# Designing a minibinder against RimI

A leucine on a target helix sits at the centre of this site, ringed by side chains from two helices of the starting binder. The target is the ribosomal protein S18 acetylase RimI from Thermoanaerobacteraceae, and the binder is a 63-residue miniprotein. Every structure and binding effect here is inferred by computation, and none is observed experimentally.

Target sequence: MQIQVIEDYEIFKKLIKLNWGSEIIVVHNTVYKPEDLKGFFAYDEDGNVIGMIGHIIKNNECEIVILESFKQNAGIGTALINKIEEIAKKEGCDRIWLITTNDNLNALGFYQKKGFKIKAVYPGVIDEARKIKPEIPLIADNGIPIRDEIELEKSIG

Starting binder: NLRRDLRQLLKVFYYRNIKMDDSGKKMFEKLKKKLESGEINERSFEKLYKLRDELFKKSYFRQ

Here is the predicted structure of the unmutated complex.
Amino acid sequence: MQIQVIEDYEIFKKLIKLNWGSEIIVVHNTVYKPEDLKGFFAYDEDGNVIGMIGHIIKNNECEIVILESFKQNAGIGTALINKIEEIAKKEGCDRIWLITTNDNLNALGFYQKKGFKIKAVYPGVIDEARKIKPEIPLIADNGIPIRDEIELEKSIG
Amino acid sequence: NLRRDLRQLLKVFYYRNIKMDDSGKKMFEKLKKKLESGEINERSFEKLYKLRDELFKKSYFRQ
Repeated sequence: MQIQVIEDYEIFKKLIKLNWGSEIIVVHNTVYKPEDLKGFFAYDEDGNVIGMIGHIIKNNECEIVILESFKQNAGIGTALINKIEEIAKKEGCDRIWLITTNDNLNALGFYQKKGFKIKAVYPGVIDEARKIKPEIPLIADNGIPIRDEIELEKSIG
Repeated sequence: NLRRDLRQLLKVFYYRNIKMDDSGKKMFEKLKKKLESGEINERSFEKLYKLRDELFKKSYFRQ
């Protein structure tokens, strides 16, 4: 597995649209486009993209906007997070943060195991996100209503 | 390269073990055949996105 900077934004946009249903990402009352992000692809030995991470560094903080592993149990999320921690440290950031939703139990487990802490919970805000992105489902595949945003953070330095 | 991009997107479906009904399976196989021997254009991707949207009603891609 190799981690490389994203330079091909056409495939990045297609993967985002495939994964989240559109080329926009709505999080914390903000609309991001793939062009707003820097990021990394994880590649397998055959050159296929098997995961991706997109981030923004602003005001000495690194926000993880997207993280996706296409193959289960391959350490892809860990490798991508490690790369972001490396970059955030190099760029002088004092924290890494992200937003996930209340239904995403795998993300909550994954990030907390990586040393992230719950900073804040924003109840009910997904109703506003649906005004922009109505394709967000009401109920996740695991049966949990998708309603709230949860901010996770990890201090650096 | 549209052919490489379509191959990549179809592999995401494969890696995720997406459950599909018979009509979804037919569309997926049609796109796979286009990858091997057909012309690849923006309509190829729109068909895949439509398939993704139909699957959205039954399951959603999650990390």

That leucine is target Leu18, contacted by binder Leu9, Val12 and Phe13 on helix 1 and Leu48, Tyr49 and Arg52 on helix 3. Each trial swaps binder residues in the parent sequence, the best design so far.

## The helical face and the loop beyond it

Trial 1 puts arginine in place of Phe56, and predicted affinity is about the same. The ring, in the tail loop after helix 3, rests on target Pro137, whereas arginine only grazes target Glu135. Some helix 1 contacts also lapse, without evident cost. The parent sequence stays.

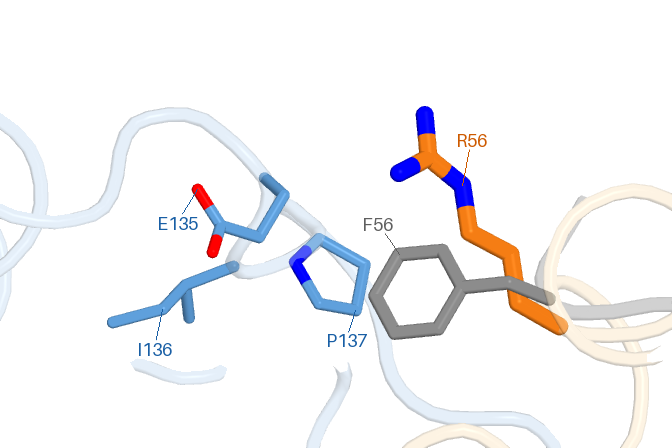
Arginine (orange) in place of binder Phe56 (gray), with target Glu135, Ile136 and Pro137 (blue). Only one of the repeated predictions is pictured each time, with dashes for its possible hydrogen bonds; the description keeps to bonds found in a majority of the models.

Trial 2 combines leucine in place of Tyr15, glutamate in place of Lys26 and phenylalanine in place of Ser59. Computed binding goes down sharply, and the binder cannot be placed reliably. In the parent sequence, Tyr15 hydrogen-bonds to target Asp44 and lies against Ile50, Phe70 and Lys71. Binder Lys26, on helix 2, has no steady partner, and Ser59 brushes target Asp141. Leucine lacks tyrosine's ring and hydroxyl, but its share of the loss is unknown.

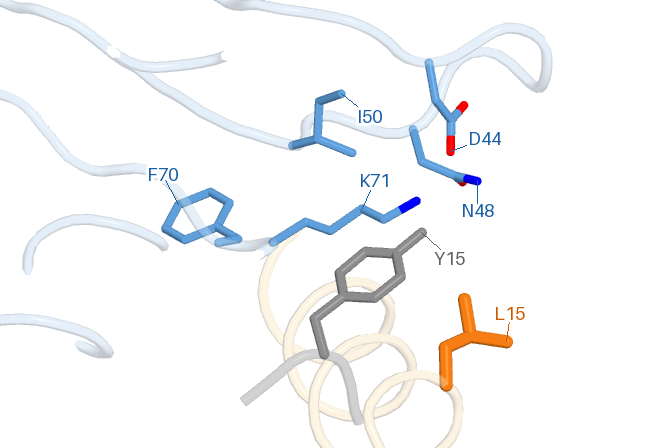
Leucine in place of binder Tyr15, overlaid on the parent pose, with target Asp44, Ile50, Phe70 and Lys71.

With histidine in place of Leu48 in trial 3, predicted binding is far weaker. The original side chain meets target Leu18, and the variant has no dependable pose. A polar ring probably suits this leucine-to-leucine contact poorly.

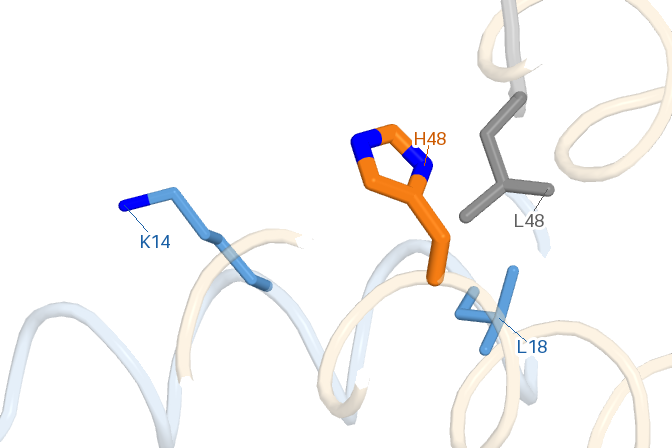
Histidine in place of binder Leu48, overlaid on the parent pose, with target Lys14 and Leu18.

Trial 4 introduces glutamate in place of Asp5, serine in place of Arg52 and histidine in place of Arg62. Predicted affinity is much lower, with the binder's position uncertain. Binder Asp5 normally pairs with target Lys14, while Arg62 only skims the surface. Binder Arg52 hydrogen-bonds to the backbone of target Leu18 and Asn19. Serine is probably too short to do that, though no swap is isolated.

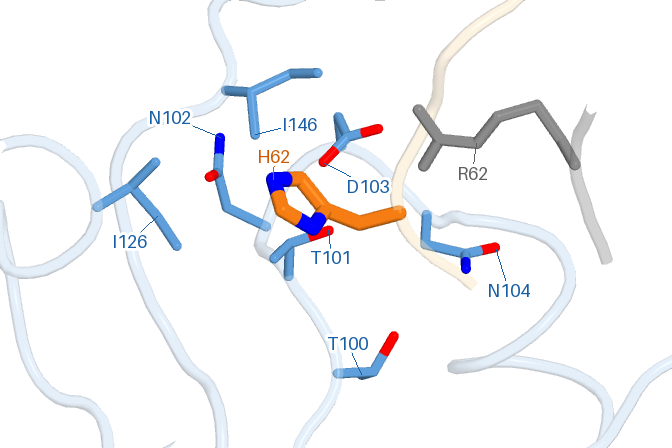
Histidine in place of binder Arg62, overlaid on the parent pose, with target Thr101, Asp103 and Asn104.

Lysine in place of Arg16 and glutamine in place of Arg62 leave predicted affinity essentially unchanged in trial 5. Lysine, still positive, preserves the hydrogen bond to target Asn19 and the salt bridge to Glu68. Glutamine trades glancing contacts for packing against target Trp20. The pair is not carried forward.

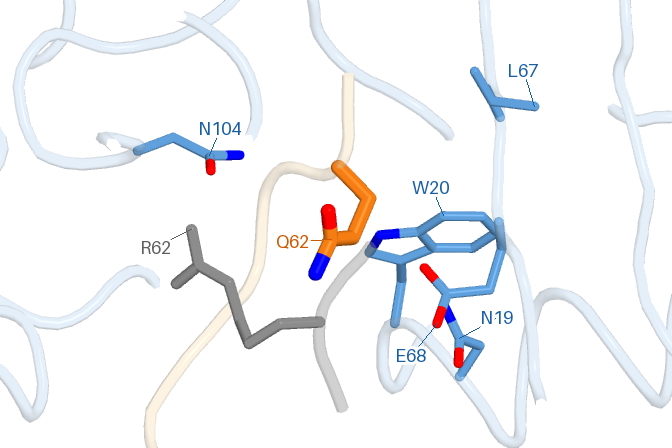
Glutamine in place of binder Arg62, with the parent overlaid on the new pose near target Trp20, Glu68 and Asn104.

## Helix 1 and its polar flanks

In trial 6, with leucine in place of Asp5, predicted affinity decreases. Aspartate sits near the like charge of target Asp8 but forms a salt bridge with Lys14. Leucine lies against target Glu10, Ile11 and Lys14 without that bridge, and the one from binder Glu46 to target Lys17 also disappears. Charge pairing seems worth more here than added packing, even with a new hydrogen bond from binder Tyr49 to the target backbone.

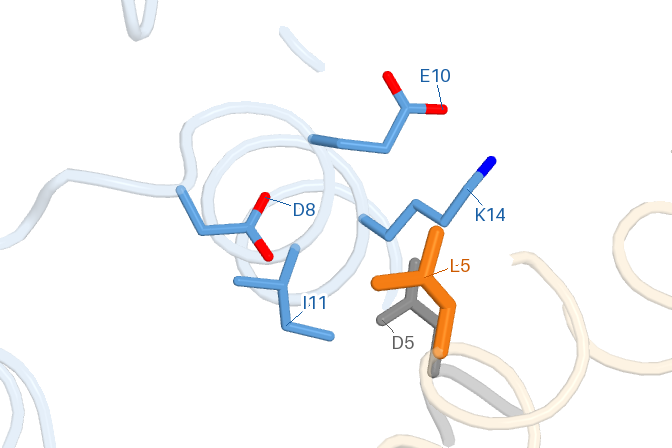
Leucine in place of binder Asp5, with target Asp8, Glu10, Ile11 and Lys14.

Trial 7 puts arginine in place of both Phe13 and Tyr15, and valine in place of Arg52. Predicted binding is much weaker, and no trustworthy arrangement emerges. Charges replace the rings that cover target Leu18 and Phe70, while valine cannot supply arginine's hydrogen bonds to the target backbone. Any of these could contribute.

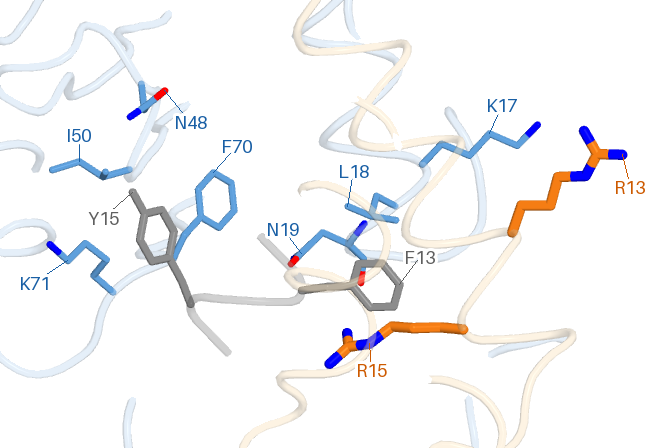
Arginines in place of binder Phe13 and Tyr15, overlaid on the parent pose, with target Leu18, Ile50, Phe70 and Lys71.

Trial 8 pairs lysine in place of Arg16 with phenylalanine in place of Met20, and computed binding goes up. Lysine again holds target Asn19 and Glu68. Binder position 20, in a loop, has no steady target contact before or after, and the salt bridge from binder Glu46 to target Lys17 is lost. The contacts do not explain the gain. Both swaps enter the parent sequence.

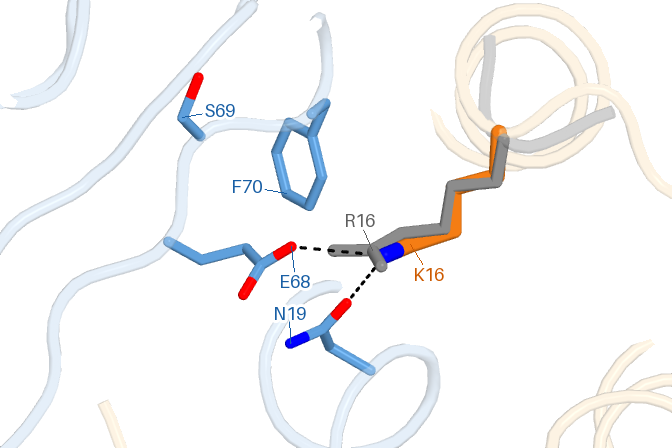
Lysine in place of binder Arg16, with target Asn19, Glu68, Ser69 and Phe70.

## The tail and the helical core

With serine in place of Phe61 in trial 9, predicted affinity is higher. The ring only brushes target Trp20 and Val26. Serine settles against target Thr100 and Thr101, hydrogen-bonds to Thr101 and Asn104, and bonds through its backbone to Trp20. Neighbouring binder Tyr60 gains a hydrogen bond to the backbone of target Val26. A small polar residue apparently lets the tail seat more closely, and the swap is kept.

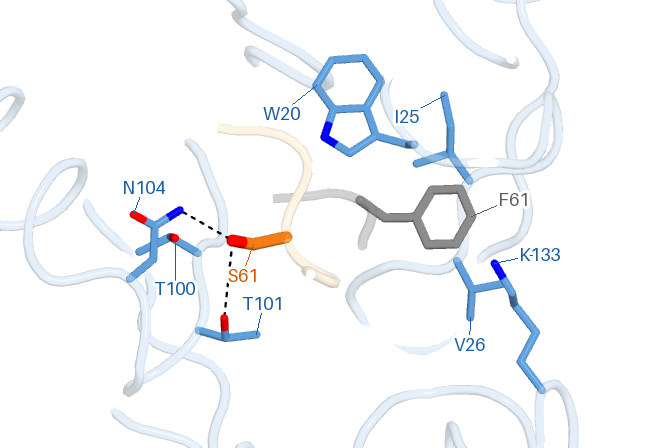
Serine in place of binder Phe61, with target Trp20, Val26, Thr100, Thr101 and Asn104.

Trial 10 brings isoleucine in place of Leu9, tyrosine in place of Phe45 and alanine in place of Phe56. Predicted affinity decreases steeply, leaving the pose in doubt. Binder Leu9 nestles among target Lys14, Leu15 and Leu18, binder Phe45 covers target Lys14, and binder Phe56 by now lies on target Leu18 and Asn19. Altered branching, an added hydroxyl or a missing ring could each disturb this packing.

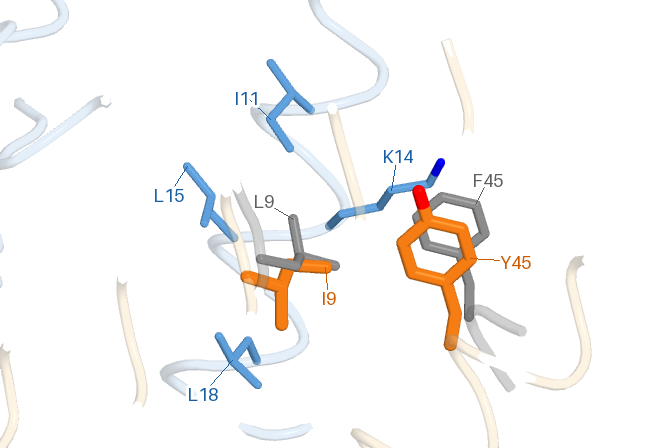
Isoleucine in place of binder Leu9 and tyrosine in place of Phe45, with target Ile11, Lys14, Leu15 and Leu18.

Trial 11 brings phenylalanine in place of Tyr49, leucine in place of Arg62 and asparagine in place of Gln63. Predicted binding is stronger, and all three join the parent sequence. Phenylalanine retains target Lys17 and Leu18 and adds Lys14.

Before the swap, binder Arg62 lies among target Trp20, Ile25 and Ile66, close to the like charge of Lys133. Leucine gives up arginine's side-chain hydrogen bonds but keeps those hydrophobic neighbours, adds target Val27 and removes the charge. The shorter amide of binder Asn63 keeps glutamine's bonds to the backbone of target Ile64 and Val65, and adds hydrogen bonds to Leu67, Ile99, Thr100, Asn104 and Tyr111. Each change is plausible, but none can be credited separately.

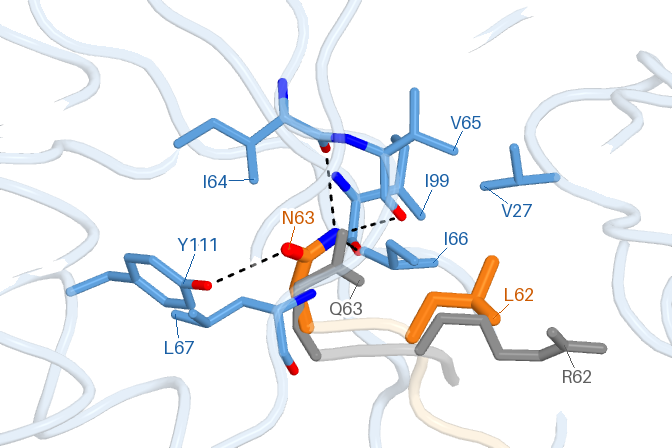
Leucine in place of binder Arg62 and asparagine in place of Gln63, with target Val27, Ile66, Leu67, Ile99 and Tyr111.

Trial 12 puts threonine in place of Tyr60, and computed binding goes down. Tyrosine reaches the backbone of target Val26 while lying along Lys133 and Ile136. Threonine retains only Ile136, probably for lack of reach. Hydrogen bonds from binder Tyr15 to target Asp44 and from binder Lys58 to target Asp141 also vanish.

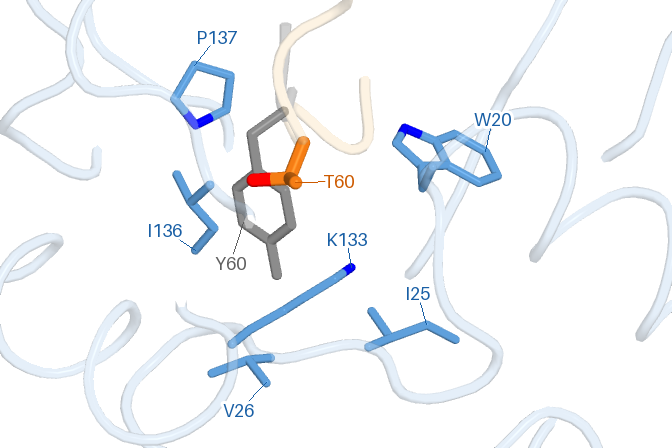
Threonine in place of binder Tyr60, with target Val26, Lys133 and Ile136.

Trial 13 has glutamine in place of both Leu9 and Leu62, and aspartate in place of Asn63. Predicted affinity is far lower, with no reliable placement. The glutamines bring polar groups to positions facing hydrophobic patches around target Leu18 and Trp20. Aspartate cannot donate asparagine's side-chain hydrogen bonds to the target backbone. Which matters most is unresolved.

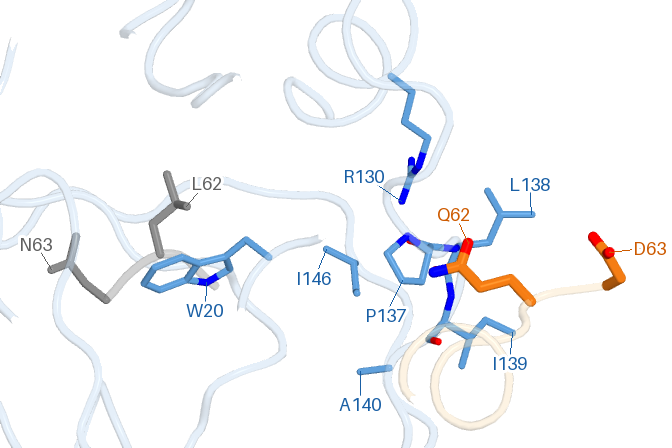
Glutamine in place of binder Leu62 and aspartate in place of Asn63, overlaid on the parent pose, with target Trp20, Arg130, Pro137 and Ile146.

## Loops around the site

With phenylalanine in place of Ser59 in trial 14, computed binding goes down greatly. Serine makes only faint contact with target Pro137 and Ile146, so lost contacts do not explain the drop. The ring may crowd the tail or change its shape, but the variant's pose is too uncertain to tell.

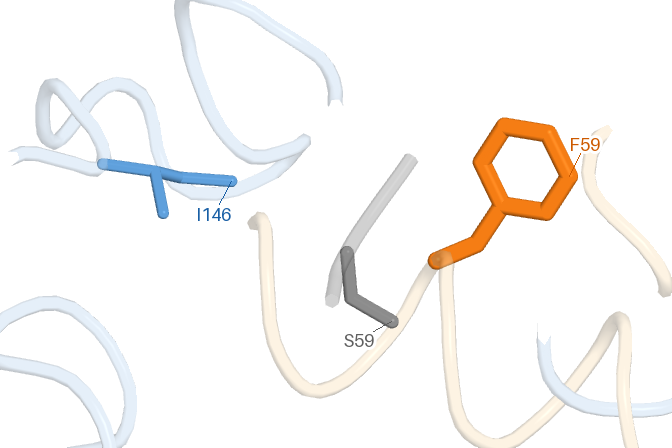
Phenylalanine in place of binder Ser59, overlaid on the parent pose, with target Ile146.

Trial 15 combines phenylalanine in place of Ser59 with threonine in place of Tyr60, and predicted binding is far weaker. The variant lacks both the small serine and the ring that reaches target Val26, and its placement is again unreliable. Each swap is unfavourable alone, and the phenylalanine suffices for a large loss.

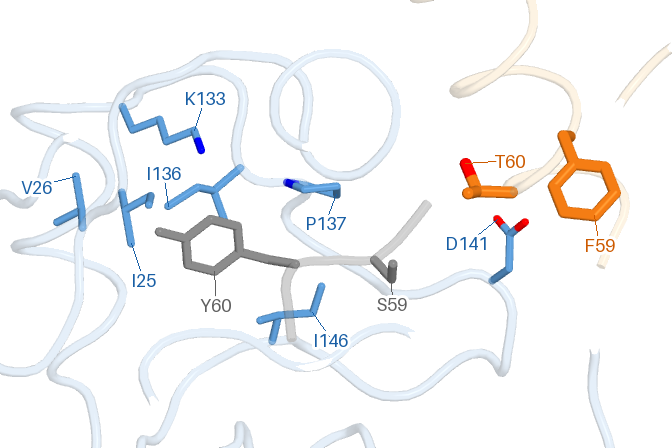
Phenylalanine in place of binder Ser59 and threonine in place of Tyr60, overlaid on the parent pose, with target Val26, Lys133, Ile136 and Ile146.

In trial 16, with methionine in place of Tyr15, predicted affinity decreases sharply. The hydrogen bond to target Asp44 and the packing against Ile50, Phe70 and Lys71 give way to a light touch on Asn48. Binder Phe56 and Lys58 lose packing too. Along with the leucine and arginine variants, this suggests a need for a hydroxyl-bearing ring.

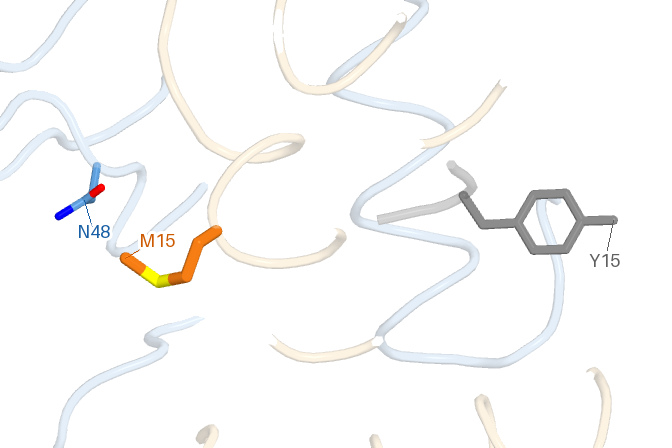
Methionine in place of binder Tyr15, with the parent overlaid on the new pose near target Asn48.

## The whole interface

The best design comes from trial 11 and carries Lys16, Phe20, Phe49, Ser61, Leu62 and Asn63. Its predicted affinity is far higher than the starting binder's, and its interface is modelled with confidence.

Final binder: NLRRDLRQLLKVFYYKNIKFDDSGKKMFEKLKKKLESGEINERSFEKLFKLRDELFKKSYSLN

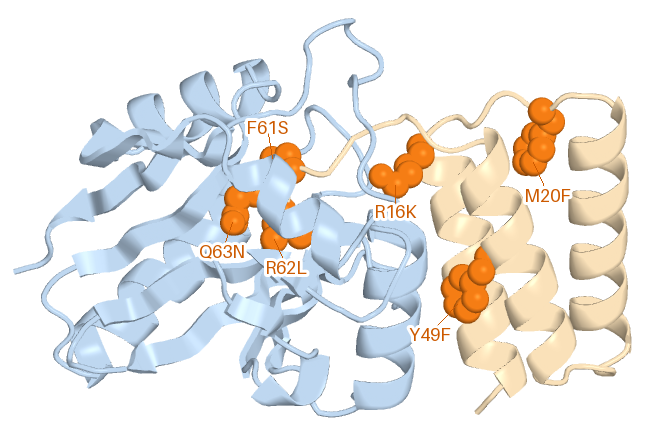
The final complex, with the target pale blue, the binder pale orange and side chains that differ from the start as orange spheres.

The predictions favor a hydrophobic collar around target Leu18, made from binder Leu9, Val12, Phe13, Leu48 and an aromatic residue at 49, with Arg52 bonding to the target backbone. Along binder helix 1, they favor aspartate at 5, tyrosine at 15 and a positive side chain at 16 facing target Glu68.

In the binder's tail, they favor a small residue at 59, tyrosine at 60 and a small polar residue at 61. Hydrophobic leucine at 62 and hydrogen-bonding asparagine at 63 are supported as part of a group. The clearest things to avoid are histidine at 48, leucine at 5, bulky rings at 59 or 61, and the loss of tyrosine at 15 or 60.